# Redesigning an antibody against a Bacteroidota thioesterase domain

A lone tyrosine stands among charged and aliphatic side chains at a site made largely of β-strands. The site belongs to our target, a thioesterase domain-containing protein from Bacteroidota, and the binder is an antibody Fv. All structures and outcomes here are computed predictions, untested by experiment.

Target sequence: MNIEELNNFCKDTLIGHLDIEFLEYGPDFVLARMPVDSKKIQPMGILHGGASLALAETVASVGSYFLVDPEKYAVMGMQVSGNHINPVTGGTVYARAELLHKGTMTHIWDVRIETEDKKPAALIRVTMAVVEKEKLRNK

Starting design: VH: EVQLQQSGPELVKPGASVKMSCKASGYGVIHVNIHWVKQKPGQGLEWIGYILIKSGKTKYNEKFKGKATLTSDKSSSTAYMELSSLASEDSAVYYCAREYNHSTIGYWGQGTLVTVSA VL: NIMMTQSPSSLAVSAGEKVTMSCKSSQSLYYEYFEYNRLAWYQQKPGQSPKLLIYWASKRQSGVPDRFTGSGSGTDFTLTISSVQAEDLAVYYCHQDYDLNTFGGGTKLEIK

Co-folded model of the target and the binder:
């Protein structure tokens, strides 16, 4: 699946609703962007922290999906924990997920969210669970 | 992989202008900064500026303001640099380069040689 | 304006030797919250475009041999080649993108 196919696959989901667009990925990283518009602003006029967490989980989930055989395994968010460093009032943010640990049952990602000028916006750690599809109850 | 194709060499006279191109390939490349870098023969690398192809937003090294003008065409995924009022010190190879993973400059074009000759 | 100073300007070594070269910035390149330095190393072989070796001071780009190691923090940075090979003949540049972009003057490595 190339990057264009990935973005088309995500169009009619939360990912597309937030206008998240994947730009590049490799064996241990995923890069995406998200515009900071009225749909992502909290009442005080800055980027909503929850939008940043959703972006981070999105890039980590995609990273883990490409690390497993999707016919045998499902990947799902287990923990998302983050520190919001600087407020963002507009423009676009870029999220870079970097693989820290690839376990048999868990993957750990660091996600750095930056402005266009590469100023730090958030640092988020995501744990992804890797589950065998045969072991999923009621599925 | 080759993601940047630069225009061919230019032989120009003092006082003229030249416009060179950098065609970027790949999905989403219009959302990544394209940098321009000068290298005089036998000398080091000198950063000129960057452009975001989609918006046309630019940043310049102050030394090159008034000398270099960066523009873009998002429909063709192409960045341009125009050098004005050419002089002998402008004779150089000019690289375009794309950012890698929003981290730093990672992918370089083959360079465009500009020779300013009377 | 961040100035980048590389030393030495050139050196010659025999194949198999260890090489160390220095890059110093006029101000700190360290982002405390992300815990990384905005410092990269590039290799330019004769007649070729520059190639990224190291970013964030110590992170090796994919496909770069592990004999290349970046180290340092703040204002002082080092590129080390643990066992130089003939194909390492190049000029090596450091680069900062903490504030705008600046390249160092380069270190030319020759193999005896």
């Amino acid at each position: 699946m190339n990057i264009e196919e990935l973005n088309n696959f995500c169009k009619d989901t939360l990912i597309g609703h937030l206008d998240i667009e994947f730009l590049e990925y490799g064996p241990d990283f995923v890069l995406a962007r998200m515009p900071v518009d009225s749909k992502k602003i909290q009442p005080m006029g800055i980027l909503h922290g929850g939008a940043s967490l959703a972006l981070a989980e999105t890039v980590a989930s995609v990273g883990s999906y490409f690390l497993v055989d999707p016919e045998k395994y499902a990947v799902m968010g287990m923990q998302v924990s983050g520190n919001h460093i600087n407020p963002v009032t507009g423009g676009t943010v870029y999220a870079r997920a970097e693989l820290l640990h690839k376990g048999t049952m868990t993957h750990i990602w660091d996600v750095r969210i930056e402005t266009e000028d590469k100023k730090p916006a958030a640092l988020i750690r995501v744990t992804m669970a890797v589950v065998e599809k045969e072991k999923l109850r009621n599925k | 992989e080759v993601q940047l194709q630069q225009s061919g060499p230019e032989l120009v006279k003092p006082g003229a202008s030249v416009k060179m191109s950098c065609k970027a390939s790949g999905y989403g490349v219009i959302h990544v900064n394209i940098h321009w870098v000068k290298q005089k023969p036998g000398q080091g690398l000198e950063w000129i500026g960057y452009i975001l192809i989609k918006s046309g937003k630019t940043k310049y090294n102050e030394k090159f303001k008034g000398k270099a003008t960066l523009t873009s065409d998002k429909s063709s995924s192409t960045a341009y640099m125009e050098l004005s009022s050419l002089a002998s010190e402008d004779s150089a190879v000019y690289y375009c380069a794309r950012e890698y993973n929003h981290s730093t400059i990672g992918y370089w074009g083959q360079g465009t040689l500009v020779t300013v000759s009377a | 304006n961040i100035m980048m100073t590389q030393s030495p300007s050139s050196l010659a070594v025999s194949a198999g030797e260890k090489v160390t070269m220095s890059c110093k910035s006029s101000q700190s390149l360290y982002y405390e919250y992300f815990e990384y330095n905005r410092l990269a190393w590039y290799q330019q072989k004769p007649g070729q475009s520059p190639k990224l070796l190291i970013y964030w001071a110590s992170k090796r780009q994919s496909g770069v041999p592990d004999r290349f190691t970046g180290s340092g923090s703040g204002t002082d940075f080092t590129l080390t080649i643990s066992s130089v090979q003939a194909e390492d003949l190049a000029v090596y540049y450091c680069h900062q993108d903490y504030d705008l972009n600046t390249f160092g003057g380069g270190t030319k490595l020759e193999i005896k």

Numbering runs sequentially along each chain, without an antibody numbering scheme.

## Heavy-chain Y27W + N101I

In CDR-H1, heavy-chain Y27 rests against target I3, E4 and E21, hydrogen-bonding to E21. In CDR-H3, heavy-chain N101 touches target F29 and hydrogen-bonds to R96 and, through the backbone, E24. Does Y27W + N101I improve predicted binding?

No, it makes predicted binding worse. The tryptophan reaches only target I3, while the isoleucine lies against E24, F29 and L31. Both positions lose their hydrogen bonds, which the greasier side chains probably fail to repay.

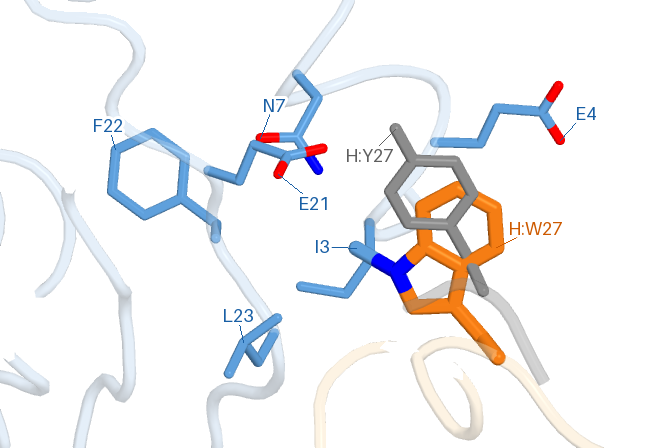
Heavy-chain Y27W near target I3, E4 and E21, with the old side chain gray, the new one orange and target residues blue. Dashes in these pictures mark polar contacts in a single prediction; the text goes by what most predictions agree on, which may be fewer bonds.

## Heavy-chain Y27N + E99Q

Heavy-chain Y27 spans target I3, E4 and E21, and heavy-chain E99 in CDR-H3 forms a salt bridge with target K118. True or false: Y27N + E99Q gives a weaker predicted binder.

True, it is predicted to be far weaker. The antibody cannot be placed reliably, so its new contacts are unknown. Giving up an aromatic ring and a charge pair together is a plausible cause.

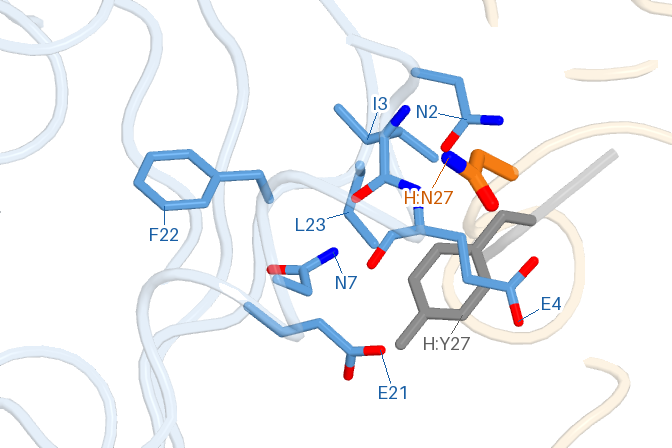
Heavy-chain Y27N, laid onto the earlier design's pose, near target I3, E4 and E21.

## Heavy-chain H102F + light-chain Y55D

Heavy-chain H102 in CDR-H3 touches target L31, Y94 and K118 and hydrogen-bonds to E114. Light-chain Y55, in the framework, hydrogen-bonds to target R96. In which direction should H102F + Y55D shift predicted affinity?

Downward; modelled affinity drops. The phenylalanine fits broadly against target L31, Y94 to R96 and R112 to E114, but cannot donate a hydrogen bond. The aspartate finds no lasting partner, and heavy-chain R98 loses its salt bridge to target E24. Lost polar contacts may outweigh the wider packing.

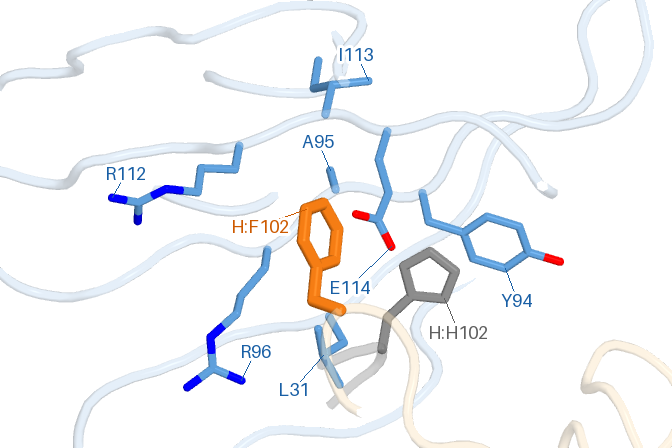
Heavy-chain H102F among target L31, Y94, R96, R112 and E114.

## Heavy-chain K57R + light-chain D97I

Heavy-chain K57 in CDR-H2 forms a salt bridge with target E116, as light-chain D97 in CDR-L3 does with target K118. Does K57R + D97I bring stronger predicted binding than the running best, still the starting design?

No, predicted binding weakens. The arginine keeps its bridge, but the isoleucine lets go of the target. Heavy-chain H102 also loses target L31, Y94 and E114. Removing a negative partner of target K118 may unsettle this patch.

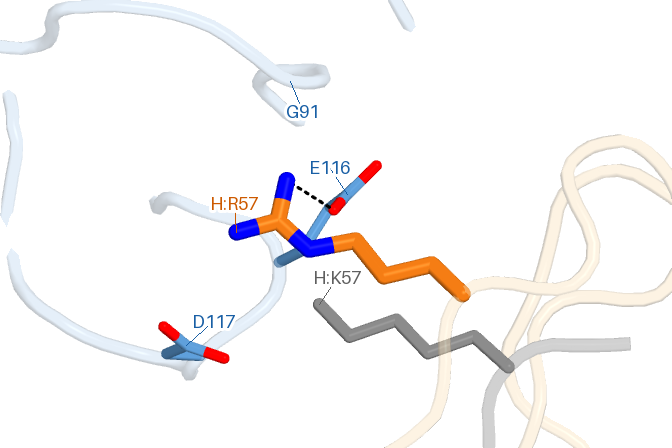
Heavy-chain K57R beside target E116 and D117.

## Heavy-chain H102R + light-chain Y33D

Heavy-chain H102 meets target L31, Y94, E114 and K118, while light-chain Y33 in CDR-L1 leans on target I85. With H102R + Y33D, would the modelled complex be more or less stable?

Far more stable, by prediction, and this variant becomes the running best. The arginine lies along target L31 and Y94, forms a salt bridge with E114 and hydrogen-bonds to the backbone of T115 and E116. Its own backbone bonds to target R96 and K118. The aspartate touches target I85 and P120.

Arginine's long stem and charged tip, rich in hydrogen-bond donors, seem suited to a spot that is both greasy and acidic. The two replacements arrive together, however, so their shares are uncertain.

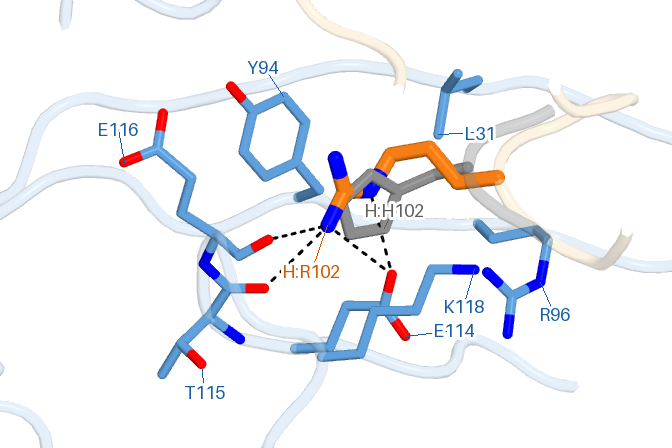
Heavy-chain H102R among target L31, Y94, E114, T115 and E116.

## Heavy-chain R102K + light-chain Y31W

Heavy-chain R102 now bonds to target E114, T115 and E116, and light-chain Y31 in CDR-L1 rests on target P120. Does R102K + Y31W improve predicted binding?

No, it makes predicted binding far worse. The tryptophan stays on target P120, but the lysine only grazes R96. Positive charge alone appears insufficient, perhaps because lysine lacks arginine's flat, branched array of donors.

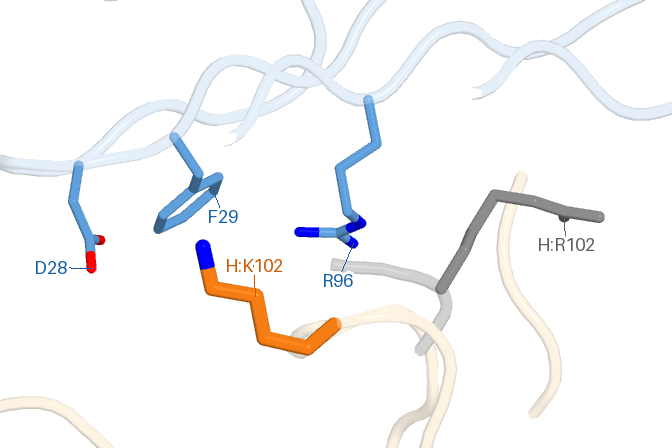
Heavy-chain R102K, with the old binder laid onto the new pose, near target D28, F29 and R96.

## Heavy-chain N101H + R102F

In the running best, heavy-chain N101 touches target F29 and R96 and hydrogen-bonds to E98, while heavy-chain R102 holds target E114 to E116. True or false: N101H + R102F weakens predicted binding.

True, the modelled binding becomes much weaker. The histidine moves to target Y94, E114 and E116, hydrogen-bonding to E114. The phenylalanine covers target Y94 to R96 and R112 to E114. This rearrangement apparently cannot make up for the lost salt bridge and backbone bonds.

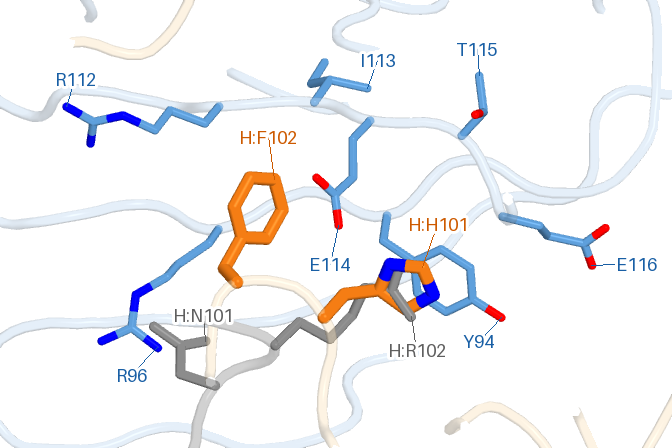
Heavy-chain N101H + R102F near target Y94, R96, R112, E114 and E116.

## Heavy-chain R102Y + light-chain Y31Q

Heavy-chain R102 pairs with target E114 and the adjoining backbone, and light-chain Y31 covers target P120. Predict the direction in which R102Y + Y31Q shifts affinity.

Downward; computed affinity drops sharply. The tyrosine preserves packing with target L31 and Y94 and even the bonds to the T115 and E116 backbone, but makes no salt bridge. The glutamine scarcely reaches target P120. The missing charge, the missing ring on the proline, or both could be responsible.

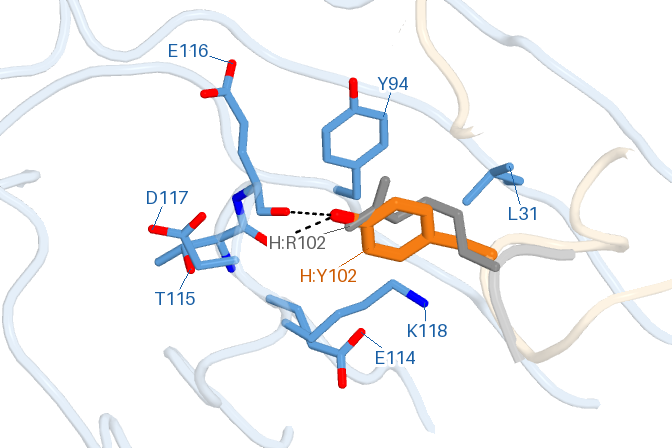
Heavy-chain R102Y among target L31, Y94, E114, T115 and E116.

## Heavy-chain R98P + light-chain Y55F

Heavy-chain R98 in CDR-H3 forms a salt bridge with target E24, while light-chain Y55 now just brushes target E98. Does R98P + Y55F bring stronger predicted binding than the running best?

No, predicted binding weakens greatly. Neither new residue holds a steady contact with the target. Proline removes the charge pair and may distort the base of the loop, though the lost tyrosine hydroxyl could also contribute.

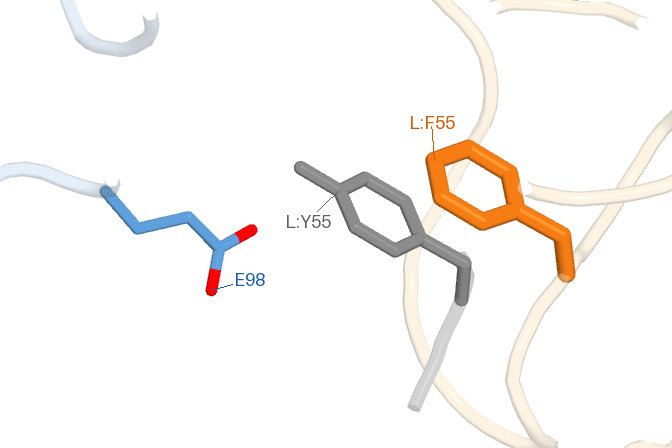
Light-chain Y55F beside target E98.

## Heavy-chain H31Y + light-chain Q61L

Heavy-chain H31 in CDR-H1 sits against target L23, R33 and Y94, hydrogen-bonding to the last two. Light-chain Q61 in CDR-L2 has no steady target partner. With H31Y + Q61L, would the modelled complex be more or less stable?

It is predicted to be more stable, and both replacements join the running best. The tyrosine keeps the same neighbours and the bond to target R33, though not the bond to Y94. The leucine likewise finds no steady target partner. A larger ring may fill the space better, but the contacts do not clearly explain the gain.

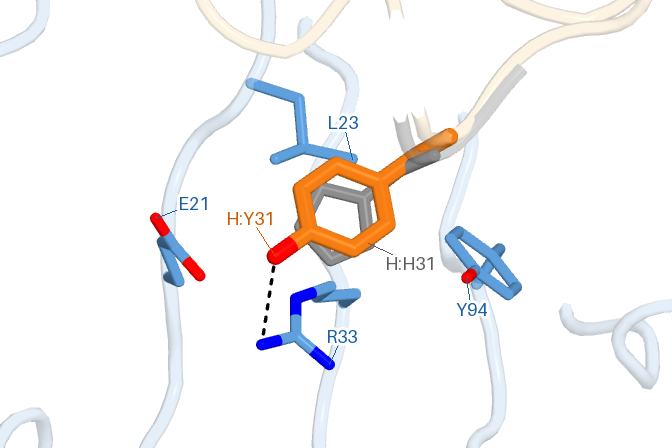
Heavy-chain H31Y near target E21, L23, R33 and Y94.

## Heavy-chain R102Q + light-chain D33N

Heavy-chain R102 links target L31 and Y94 with E114 to E116, and light-chain D33 touches target I85 and P120. Does R102Q + D33N improve predicted binding?

No, predicted binding is far worse. The glutamine retains only target Y94, and the asparagine only target I85. Glutamine is probably too short to rebuild the arginine's hydrogen bonds, and it has no charge for the salt bridge.

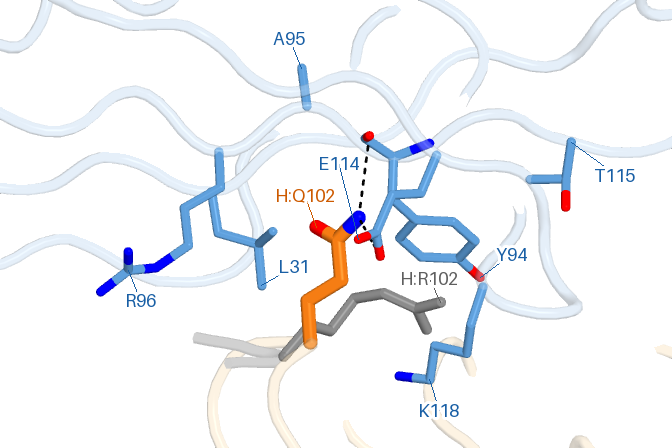
Heavy-chain R102Q near target L31, Y94, R96 and E114.

## Heavy-chain N101I + R102I

Heavy-chain N101 contacts target F29, R96 and E98, next to the bonds from heavy-chain R102 to target E114, T115 and E116. True or false: N101I + R102I makes a weaker predicted binder.

True, it is expected to be much weaker. The first isoleucine settles on target L31 and Y94, with a backbone bond to R96. The second meets target A95, R96, R112 and E114. Again, nonpolar contact seems a poor substitute for pairing with these charged groups.

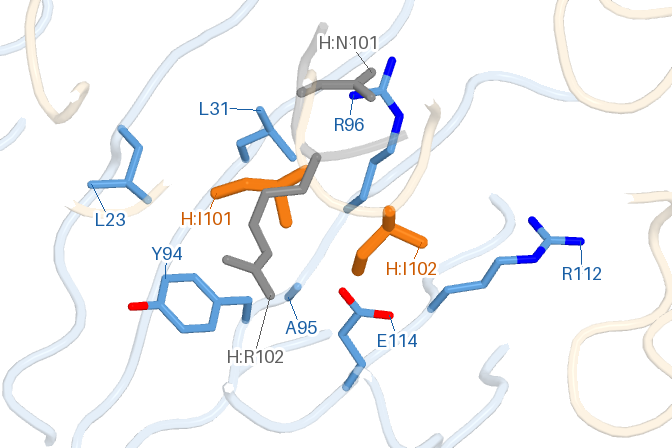
Heavy-chain N101I + R102I among target L31, Y94, R96, R112 and E114.

## Heavy-chain N33Y + light-chain D33S

Heavy-chain N33 in CDR-H1 only skims target K118, while light-chain D33 lies against target I85 and P120. Which way should N33Y + D33S shift predicted affinity?

Neither way; modelled affinity is about unchanged, and the running best stands. The tyrosine leans on target K118 and hydrogen-bonds to the E116 backbone, while the serine keeps I85 and P120. Light-chain position 33 may not need a charge, although opposing effects could cancel.

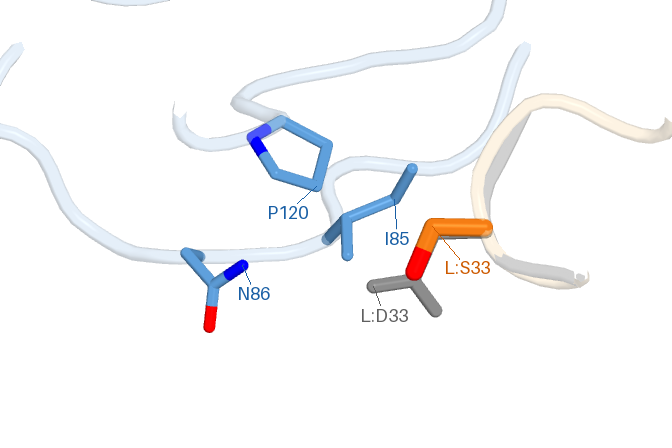
Light-chain D33S beside target I85, N86 and P120.

## Heavy-chain V32F + light-chain Y31F

Heavy-chain V32 in CDR-H1 hardly reaches target L31, and light-chain Y31 rests on target P120. Does V32F + Y31F bring stronger predicted binding than the running best?

Yes, stronger binding is predicted, and both replacements are kept. Heavy-chain F32 presses against target E24 and L31, while light-chain F31 stays on target P120. The larger heavy-chain residue probably fills a gap left by valine, although no variant separates the two replacements.

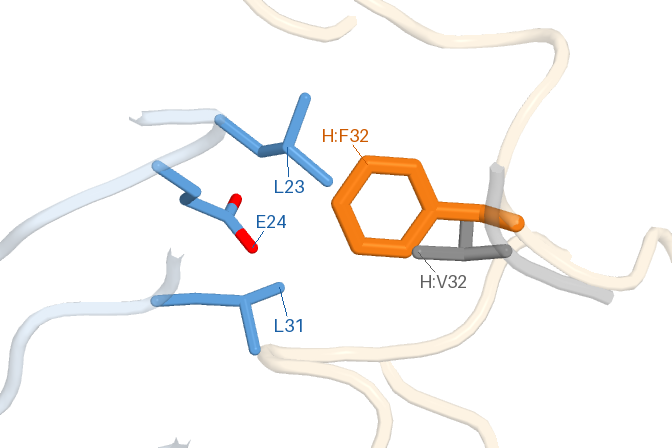
Heavy-chain V32F near target L23, E24 and L31.

## What this target wants from a binder

The overall best carries heavy-chain H31Y + V32F + H102R and light-chain Y31F + Y33D + Q61L. It is predicted to bind far better than the starting design, with a confidently modelled interface.

Final design: VH: EVQLQQSGPELVKPGASVKMSCKASGYGVIYFNIHWVKQKPGQGLEWIGYILIKSGKTKYNEKFKGKATLTSDKSSSTAYMELSSLASEDSAVYYCAREYNRSTIGYWGQGTLVTVSA VL: NIMMTQSPSSLAVSAGEKVTMSCKSSQSLYFEDFEYNRLAWYQQKPGQSPKLLIYWASKRLSGVPDRFTGSGSGTDFTLTISSVQAEDLAVYYCHQDYDLNTFGGGTKLEIK

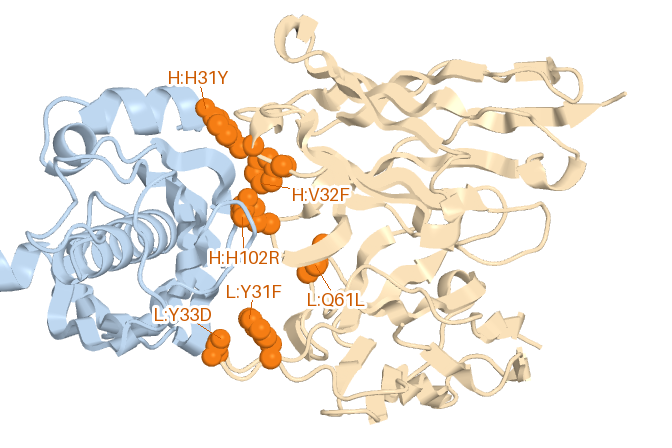
The final complex, with the target pale blue, the binder pale orange and side chains that differ from the start as orange spheres.

The predictions favor arginine at heavy-chain 102, lying along target L31 and Y94 while engaging E114 and the adjoining backbone. Every variant that exchanges it, for lysine, phenylalanine, tyrosine, glutamine or isoleucine, fares far worse, though each carries a second replacement.

They also favor tyrosines at heavy-chain 27 and 31 and phenylalanine at 32, together covering target I3, E21, L23, L31 and R33. An aromatic ring at light-chain 31 suits target P120. Light-chain 33 appears to accept either aspartate or serine, and light-chain L61 has no evident contact role.

Among the polar contacts, the favored designs keep heavy-chain R98 paired with target E24, heavy-chain E99 paired with target K118, and asparagine at heavy-chain 101. The predictions argue against trading such salt bridges and hydrogen bonds for hydrophobic bulk. Added bulk appears most useful where it fills space and leaves the central polar network intact.